# Reading a nanobody interface, edit by edit

The target is an anti-sigma factor antagonist from Clostridia, one of the proteins that help bacteria control which genes are switched on. The binder is a nanobody, a single antibody domain that reaches its target mainly through three loops, CDR1, CDR2 and CDR3. Every structure and every outcome here is computed; nothing has been measured at the bench.

Target sequence: MRLLHKKIGNTLVIRPEGELDMSVAEPFRQGVDQLLEQHPGCDLCLDLEAVSFIDSSGLGVILGRYKKLSATRLKMSICSPRPPVKRILELSGVMRIMPVYDSLEQLAQM

Starting binder sequence: QVQLVETGGGLVQPGGSLRLSCTASGFDGDILEATWYRQAPGKQRELVAVILLLTGSTNYTDSVRGRFTISRDNTKNMVYLQMNSLKPEDTAVYYCNVDDADSWGQGTQVTVSS

Co-folded model of the target and the binder:
Amino acid sequence: MRLLHKKIGNTLVIRPEGELDMSVAEPFRQGVDQLLEQHPGCDLCLDLEAVSFIDSSGLGVILGRYKKLSATRLKMSICSPRPPVKRILELSGVMRIMPVYDSLEQLAQM
Amino acid sequence: QVQLVETGGGLVQPGGSLRLSCTASGFDGDILEATWYRQAPGKQRELVAVILLLTGSTNYTDSVRGRFTISRDNTKNMVYLQMNSLKPEDTAVYYCNVDDADSWGQGTQVTVSS
């Protein structure tokens, strides 16, 4: 899976698009890991502005990446989730373990 | 380093049941998600089931939905896969993983044959 990405400071920002569900969980995981390998030592932000839906499978990928980065003392965050996706992030507990920003501008000011 | 041990596989007839267990050790902090995968000979490893351990939320690949149940025992750091109504197509080596650890266990063989 090819993912749009850019760097802001020492943060790799990855922007998936569409629905993050069981059908794309493995390609999404592999795509994120590939970009992290190409940009070693970077923190990660997932820009969810273009994501319309996420289920337990997509959330599992997010949580797995969080644990992987934490093992090397790197940080993970999420930005720009649409309201339905933000609600899922709240209910799933993801917002308790990583920052969730309303916009990419908030990340850039850090 | 994370160590994963899968148990509970075996030979069963179609329609039978098995319960797989996953014991995870050597990890830092709390486990946030657990997964079961399976790999048939000559095929790629495929995702079967996921559980988010903060909430207990689950999901399954379509071919096992309604027949397989992933669950956990937080007091024993164990994850389970209950497999009911088994079909020959379920024949594979089953692997668990937690938090997408880079290491894998040996897996446990499930064979469904008449």

Residues are numbered sequentially along each chain as shown, not by an antibody scheme.

In the starting model, the binder lies mostly against target helices. In CDR1, the backbones of Asp28 and Asp30 hydrogen-bond to target Lys67, Leu32 packs against Leu63, Tyr66 and Lys67, and Glu33 rests on Gly60. CDR2 covers the area around target Ser56, Leu59, Ser92 and Gly93, while its Asn59 reaches Met22 and Asp55. CDR3 brings acids to a basic patch: binder Asp99 pairs with Lys67, and Asp100 pairs with Arg29 and Arg65. Two framework residues help at the edge, Tyr37 at Glu26 and Leu47 at Met22.

Each mutant below is compared with the template, the best design so far. A mutant becomes the new template only if it is predicted to be better. Try guessing before reading each result.

## D28G/L32P/L52Y/L54F

In CDR1, Asp28 gives a backbone hydrogen bond to Lys67 and Leu32 packs on Leu63, Tyr66 and Lys67. In CDR2, Leu52 sits on Ser56 and Leu59, and Leu54 on Gly93. Does this mutant lose or gain affinity relative to the template?

Result: it is predicted to lose affinity, by a large margin, so the template stays.

The model finds no reliable placement for the edited residues. Proline stiffens a backbone and is a poor stand-in for leucine's flexible, greasy side chain, which may contribute, but four edits arrive together and none can be singled out.

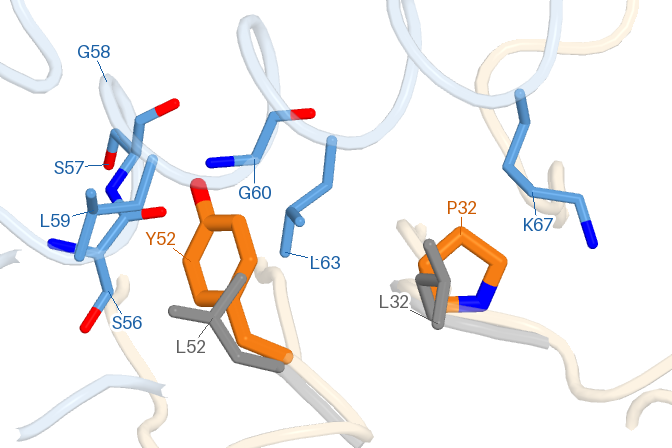
L52Y and L32P laid onto the earlier design's pose, with the old side chains gray, the new ones orange and target residues including Ser56, Leu59, Leu63 and Lys67 blue. The close-ups each come from a single predicted structure, whose polar contacts are dashed; a bond that most other predictions lack is treated as absent in the text.

## L32F/L54V/T55F/D100V

Leu32 and Leu54 have the contacts just described. Thr55, also in CDR2, touches Ser92, and Asp100 in CDR3 packs on Arg29, Gly64 and Arg65 while pairing with both arginines. What does this mutant do to the bound state?

Result: the bound state is predicted to be strongly destabilised. The template is unchanged.

Again the model offers no dependable contacts to read. Valine cannot replace the acid's charge, and phenylalanine is much bulkier than threonine; either might hurt, but the edits are not separated.

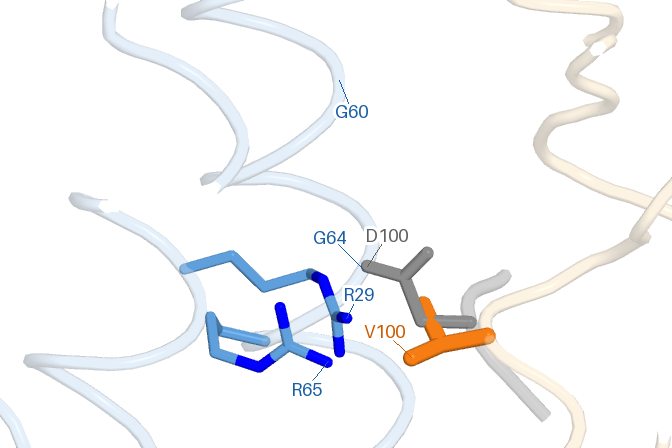
D100V beside target residues Arg29, Gly60, Gly64 and Arg65.

## I31L

Ile31 sits in CDR1 and only grazes target Lys67. Gain, loss or no change from this edit?

Result: no change is predicted, and the template keeps Ile31.

Leu31 makes the same light touch on Lys67. The two side chains are equally greasy and similar in size, which probably explains the small effect.

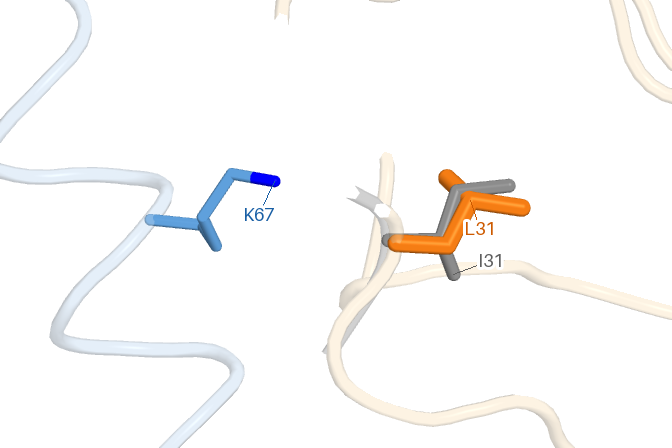
I31L beside target residue Lys67.

## D102E

Asp102, in CDR3, lies at the fringe of the interface with a slight contact to target Lys68. Weaker or stronger with glutamate here?

Result: neither, by prediction. Asp102 remains in the template.

Glu102 has the same marginal contact. The edit preserves the negative charge and adds a little length, so a muted response seems reasonable.

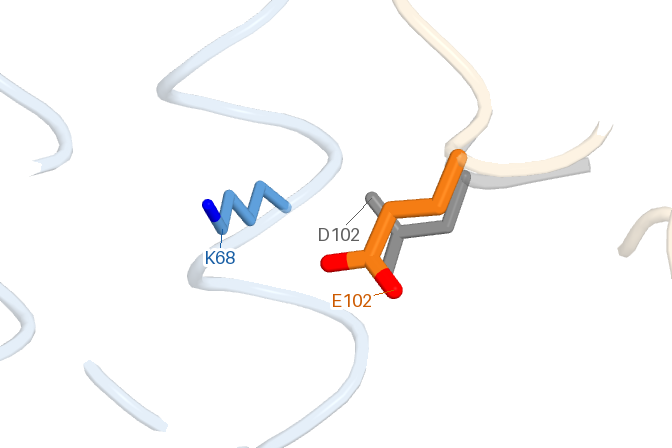
D102E beside target residue Lys68.

## D99P

Asp99, in CDR3, packs on target Lys67 and forms a salt bridge with it. Does the proline mutant lose or gain affinity relative to the template?

Result: a large loss of affinity is predicted, and the template stands.

No trustworthy pose emerges for Pro99. Proline has no charge to offer the lysine, which is a likely part of the problem.

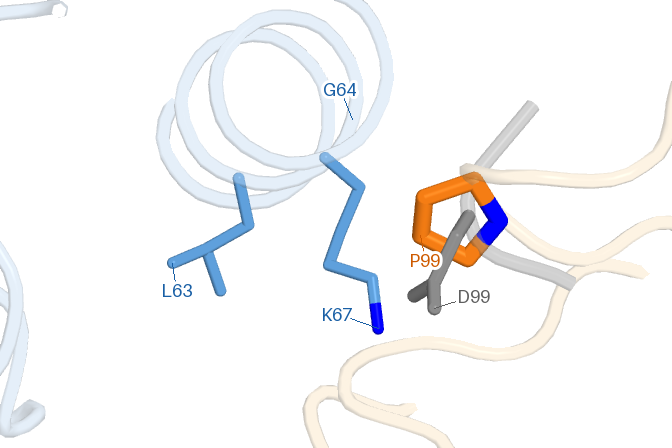
D99P laid onto the earlier design's pose, near target residues Leu63, Gly64 and Lys67.

## D100E

Asp100 packs on target Arg29, Gly64 and Arg65 and pairs with both arginines. Glutamate keeps the charge on a longer side chain. How does the bound state respond?

Result: it is predicted to be destabilised, so Asp100 stays.

Glu100 still pairs with Arg29 and Arg65, its backbone hydrogen-bonds to Arg65, and it now packs on Val61 as well. Since the charge pairing survives, the extra length is the likelier cost.

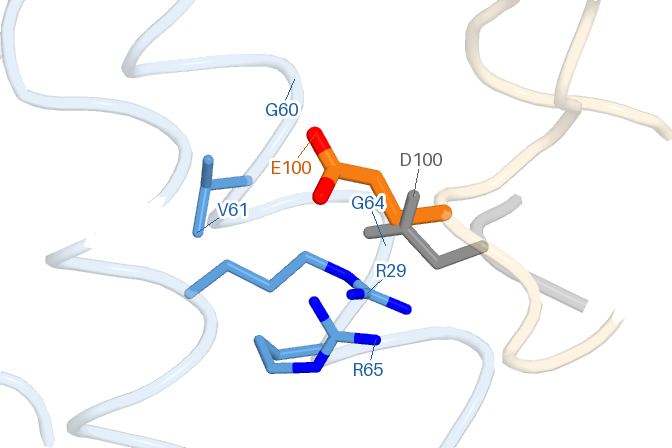
D100E beside target residues Arg29, Val61, Gly64 and Arg65.

## D100N

The same Asp100 now gives way to asparagine, similar in size but uncharged. Gain, loss or no change?

Result: no change is predicted, and the template is kept.

Asn100 gives up both salt bridges but still packs on Arg29 and Gly64, with a backbone hydrogen bond to Arg65. Its similar size may let it hold the position without the charge.

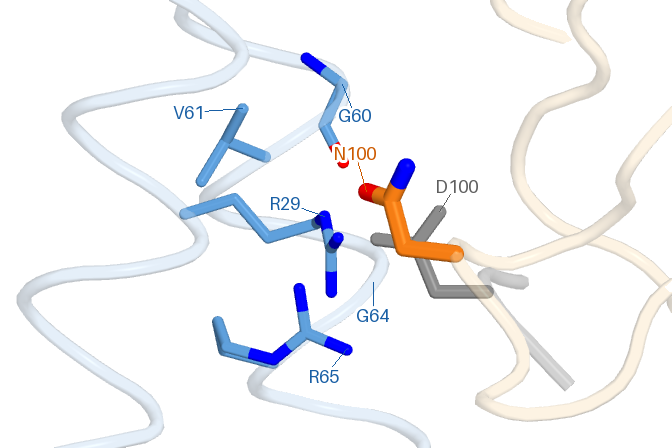
D100N beside target residues Arg29, Gly60, Val61, Gly64 and Arg65.

## S57K

Ser57, in CDR2, hydrogen-bonds to target Ser56. Is the binder weaker or stronger with lysine in its place?

Result: weaker, by prediction. Ser57 is retained.

Lys57 merely brushes Ser56, and elsewhere binder Asp100 loses its packing and salt bridge with Arg29. A long, positively charged side chain may sit poorly where a small polar one was.

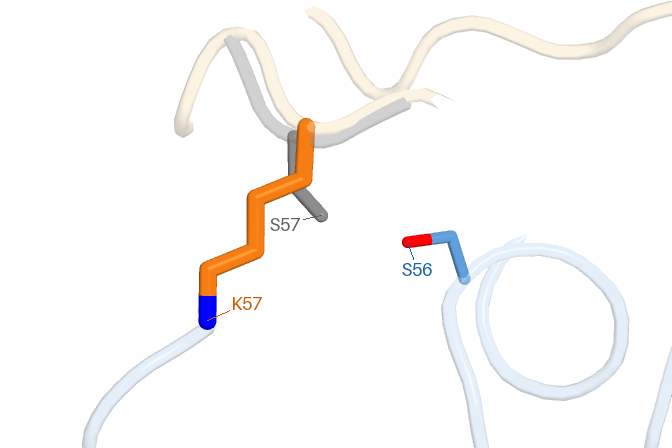
S57K beside target residue Ser56.

## D100I

This edit replaces the Asp100 that pairs with Arg29 and Arg65 with a greasy, uncharged isoleucine. Does the mutant lose or gain affinity against the template?

Result: neither is predicted, so the template does not move.

Ile100 packs on Lys67 instead. Binder Asp99 gains contact with Gly64 but loses its salt bridge with Lys67, and Leu54 lets go of Gly93. Greasy packing may offset some of the lost pairing, though the contacts do not clearly explain an even result.

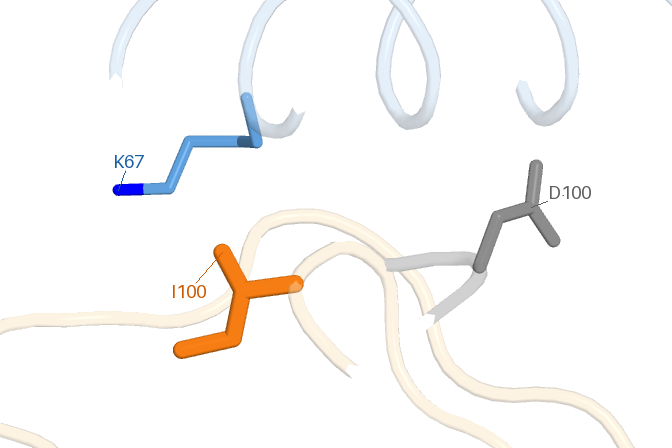
D100I beside target residue Lys67, with the old binder laid onto the new pose.

## L54V/S57Y/D99E/D100Y

In CDR2, Leu54 packs on Gly93 and Ser57 hydrogen-bonds to Ser56. In CDR3, Asp99 pairs with Lys67, and Asp100 with Arg29 and Arg65. How would this mutant affect the bound state?

Result: strong destabilisation is predicted, and all four edits are dropped.

The model cannot settle the edited residues. Tyrosine is far larger than serine or aspartate, so crowding is plausible, but the blame cannot be divided.

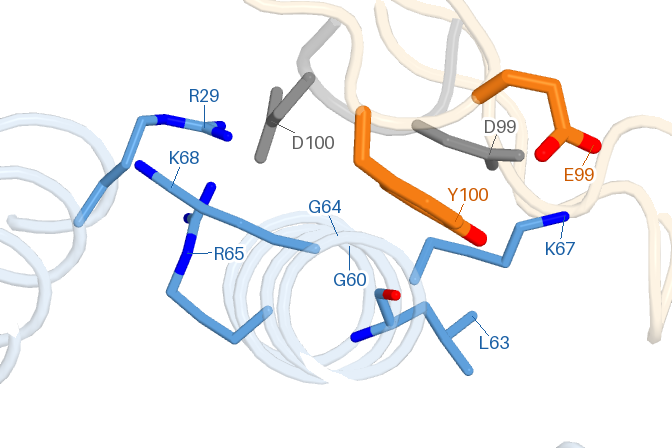
D100Y and D99E laid onto the earlier design's pose, near target residues including Arg29, Gly64, Arg65 and Lys67.

## S57N

Here Ser57, the hydrogen-bond partner of target Ser56, becomes asparagine. Gain, loss or no change?

Result: no change is predicted, and Ser57 stays in the template.

Asn57 only skims Ser56, and Leu54 loses its contact with Gly93. The hydrogen bond therefore seems dispensable. Asparagine is polar and uncharged, which may be why it is tolerated better than lysine.

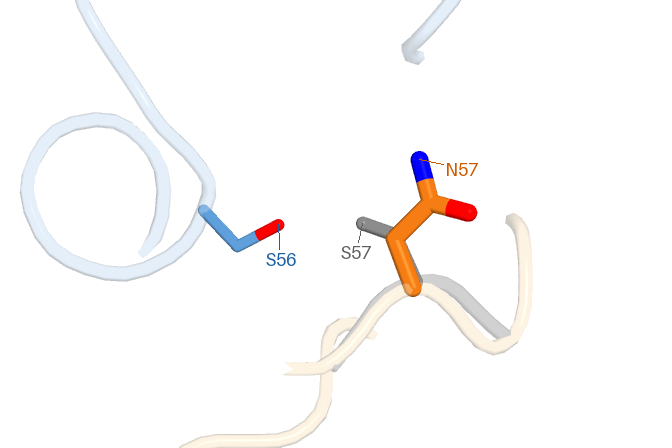
S57N beside target residue Ser56.

## E33R/L54K/T58S/D99A

Glu33 in CDR1 packs on Gly60. In CDR2, Leu54 packs on Gly93 and Thr58 lightly touches Ser56. Asp99 in CDR3 pairs with Lys67. Is the binder with these edits weaker or stronger?

Result: far weaker, by prediction. The template holds.

None of the edited residues is placed with confidence. Together the edits add positive charge and remove negative charge opposite a basic patch, a probable source of repulsion, although no single edit is isolated.

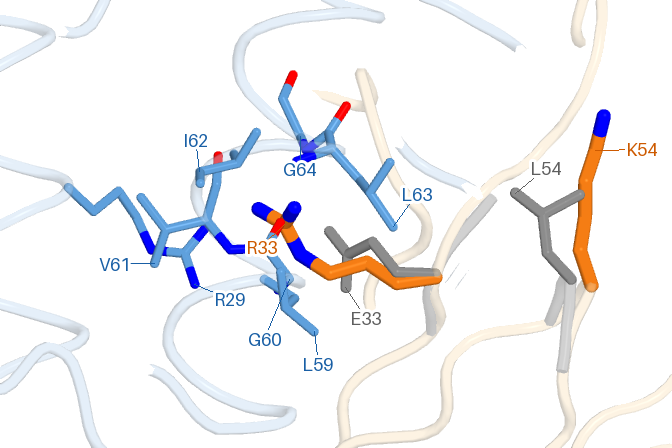
E33R and L54K laid onto the earlier design's pose, near target residues including Arg29, Leu59, Gly60 and Gly64.

## D30Q/T58S/N59T/D102E

Asp30 in CDR1 hydrogen-bonds to Lys67 through its backbone. In CDR2, Thr58 grazes Ser56, while Asn59 packs on Met22 and hydrogen-bonds to Asp55 and Ser57. Asp102 in CDR3 skims Lys68. Does this mutant lose or gain affinity relative to the template?

Result: it is predicted to gain affinity, by a large margin. All four edits enter the new template.

Gln30 keeps the backbone hydrogen bond, and Ser58 and Glu102 keep their faint contacts. Thr59 shifts to packing on target Ser56 and Ser57. Elsewhere Val50 leaves Ser56, Leu54 leaves Gly93, and Asp100 no longer packs on Arg29. These contacts do not explain the gain. D102E alone was neutral earlier, but the other three edits are never separated.

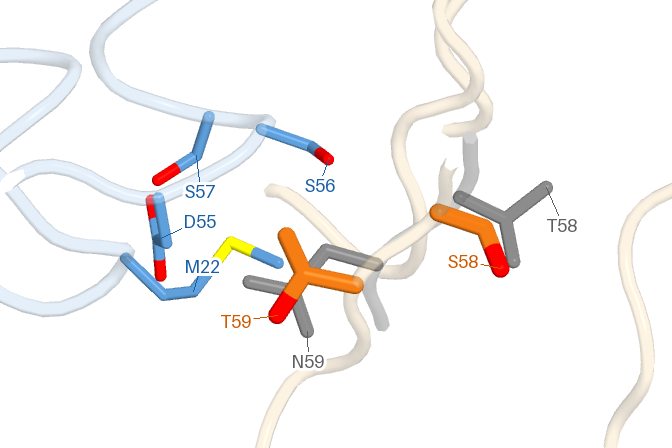
N59T and T58S beside target residues Met22, Asp55, Ser56 and Ser57.

## T55I

Thr55, in CDR2, packs on target Ser92. Isoleucine is also branched but has no hydroxyl group. What happens to the bound state?

Result: it is predicted to be strongly destabilised, so Thr55 stays.

Ile55 still packs on Ser92, and Leu54 even regains Gly93, so the contacts alone do not account for the drop. Putting a greasy side chain beside a polar serine may be part of it.

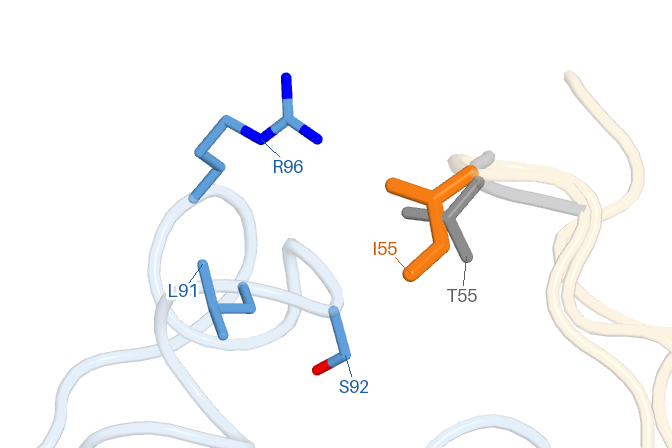
T55I beside target residues Leu91, Ser92 and Arg96.

## E33D

Glu33, in CDR1, packs on target Gly60. Aspartate keeps the charge but is shorter. Gain, loss or no change?

Result: a large loss is predicted, and the template is unchanged.

Asp33 has no confident placement in the model. The shorter side chain may simply not reach Gly60 well.

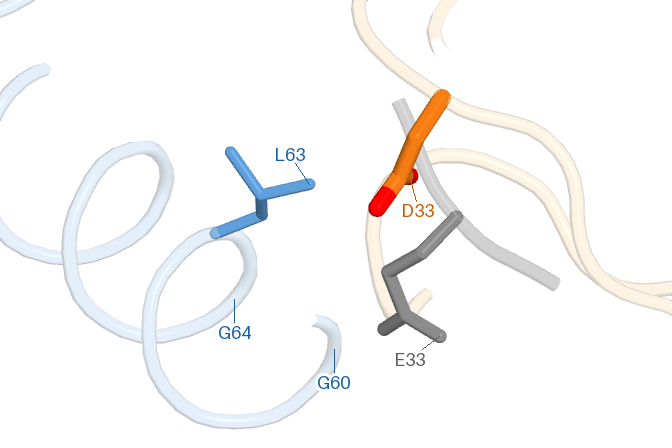
E33D beside target residues Gly60, Leu63 and Gly64.

## D100N, on the current template

Asparagine returns at position 100, in new surroundings. Asp100 now packs on Gly64 and Arg65 and pairs with Arg65. Weaker or stronger this time?

Result: far weaker, by prediction. Asp100 is kept.

Asn100 packs on Arg29 and Gly64 and hydrogen-bonds to Arg65, while Glu102 gains a salt bridge with Lys68. Losing the charge opposite Arg65 may matter more here, yet the same edit was neutral before, so its effect depends on the rest of the binder.

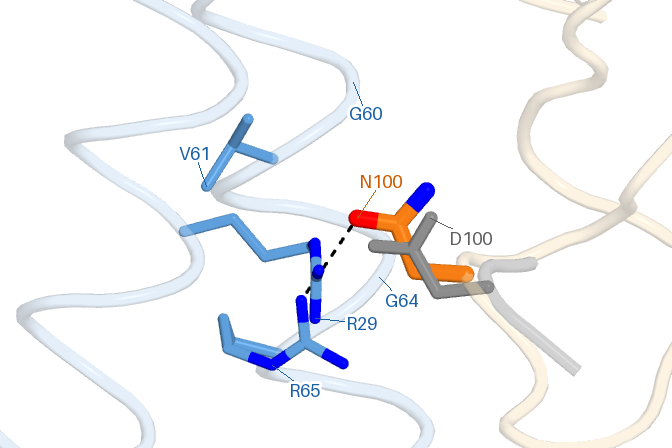
D100N beside target residues Arg29, Gly60, Val61, Gly64 and Arg65.

## I31L, on the current template

This CDR1 edit also returns. In the present template, Ile31 has no steady contact with the target. Does the mutant lose or gain affinity?

Result: a gain in affinity is predicted, and Leu31 joins the template.

Leu31 lightly touches Lys67. So thin a contact hardly explains the improvement, and the edit was neutral on the earlier template.

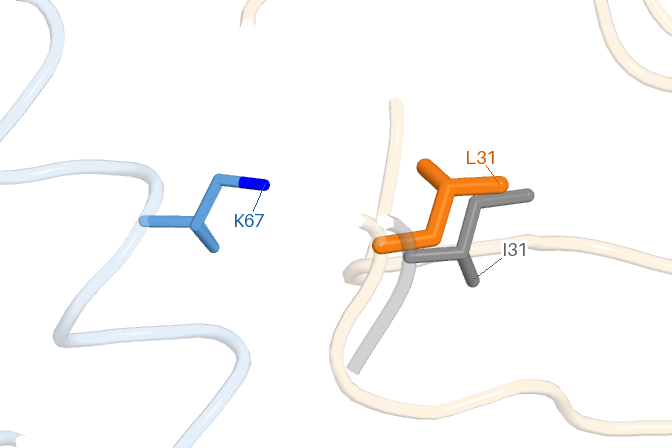
I31L beside target residue Lys67.

## E33Q

Glu33 packs on Gly60. Glutamine matches its length but carries no charge. How does the bound state respond?

Result: it is predicted to be stabilised, and Gln33 is carried forward.

Gln33 still packs on Gly60, and its side chain now hydrogen-bonds to that glycine's backbone. Tyr37 also packs on Glu26. An uncharged polar group of the right length appears to suit this spot.

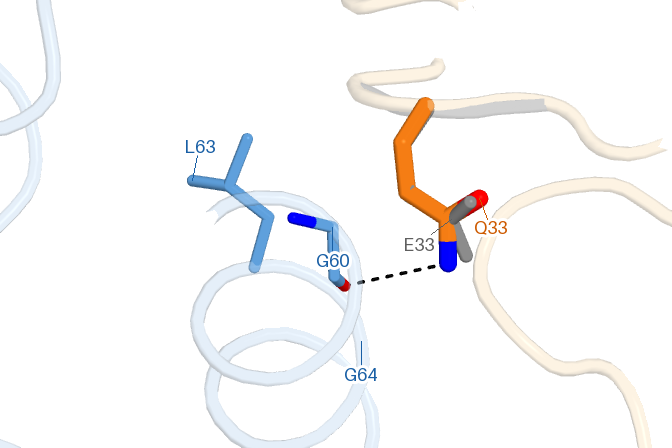
E33Q beside target residues Gly60, Leu63 and Gly64.

## L32V

Leu32, in CDR1, packs on target Leu63, Tyr66, Lys67 and Ile97. Valine is greasy too, but smaller. Gain, loss or no change?

Result: a loss is predicted, and Leu32 stays.

Val32 keeps Leu63 and Lys67 but no longer reaches Tyr66 or Ile97. The smaller side chain probably fills the greasy pocket less well.

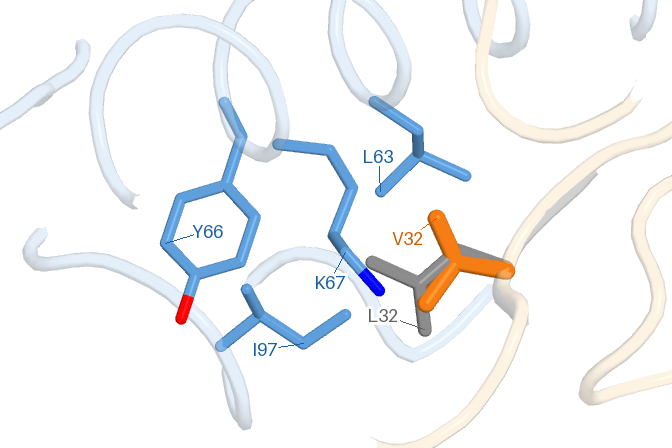
L32V beside target residues Leu63, Tyr66, Lys67 and Ile97.

## The best design

The best design is the template after E33Q. It differs from the start by D30Q/I31L/E33Q/T58S/N59T/D102E and is predicted to bind far better.

Final binder sequence: QVQLVETGGGLVQPGGSLRLSCTASGFDGQLLQATWYRQAPGKQRELVAVILLLTGSSTYTDSVRGRFTISRDNTKNMVYLQMNSLKPEDTAVYYCNVDDAESWGQGTQVTVSS

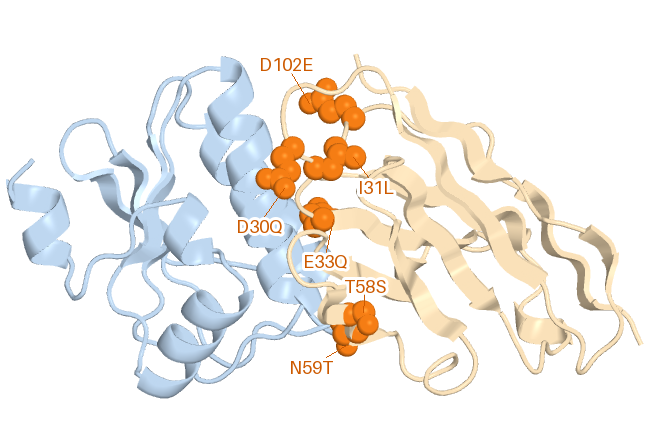
The whole final complex, with the target pale blue, the binder pale orange and the side chains that differ from the start shown as orange spheres.

## What this target wants from a binder

The predictions favor a greasy CDR1 contact, a polar neighbour beside it, and acids in CDR3.

At position 32, leucine fills the space around target Leu63, Tyr66, Lys67 and Ile97. Valine is predicted to be worse, and proline and phenylalanine appear only in failed groups. Position 33 favors glutamine, long enough for Gly60 and free of charge; aspartate does badly, and arginine fails in company.

Opposite the basic patch of Arg29, Arg65 and Lys67, aspartate is the safest choice at both 99 and 100. At 99, proline alone is very costly, while glutamate and alanine are tested only within failed groups. At 100, glutamate is worse despite keeping its charge. Asparagine and isoleucine are neutral on the starting design, but asparagine is very costly later, so tolerance there depends on context.

In CDR2, threonine suits position 55 beside Ser92, and isoleucine should be avoided. Position 57 accepts small, uncharged polar residues but not lysine. Leu52 and Leu54 remain in the best design, though their replacements are never tested alone.

The largest predicted gain comes from D30Q/T58S/N59T/D102E as a set, and it should be reused as one. Leucine at 31 helps only on the later template. The broader lesson is to match length as well as charge, and to retest an edit when its surroundings change.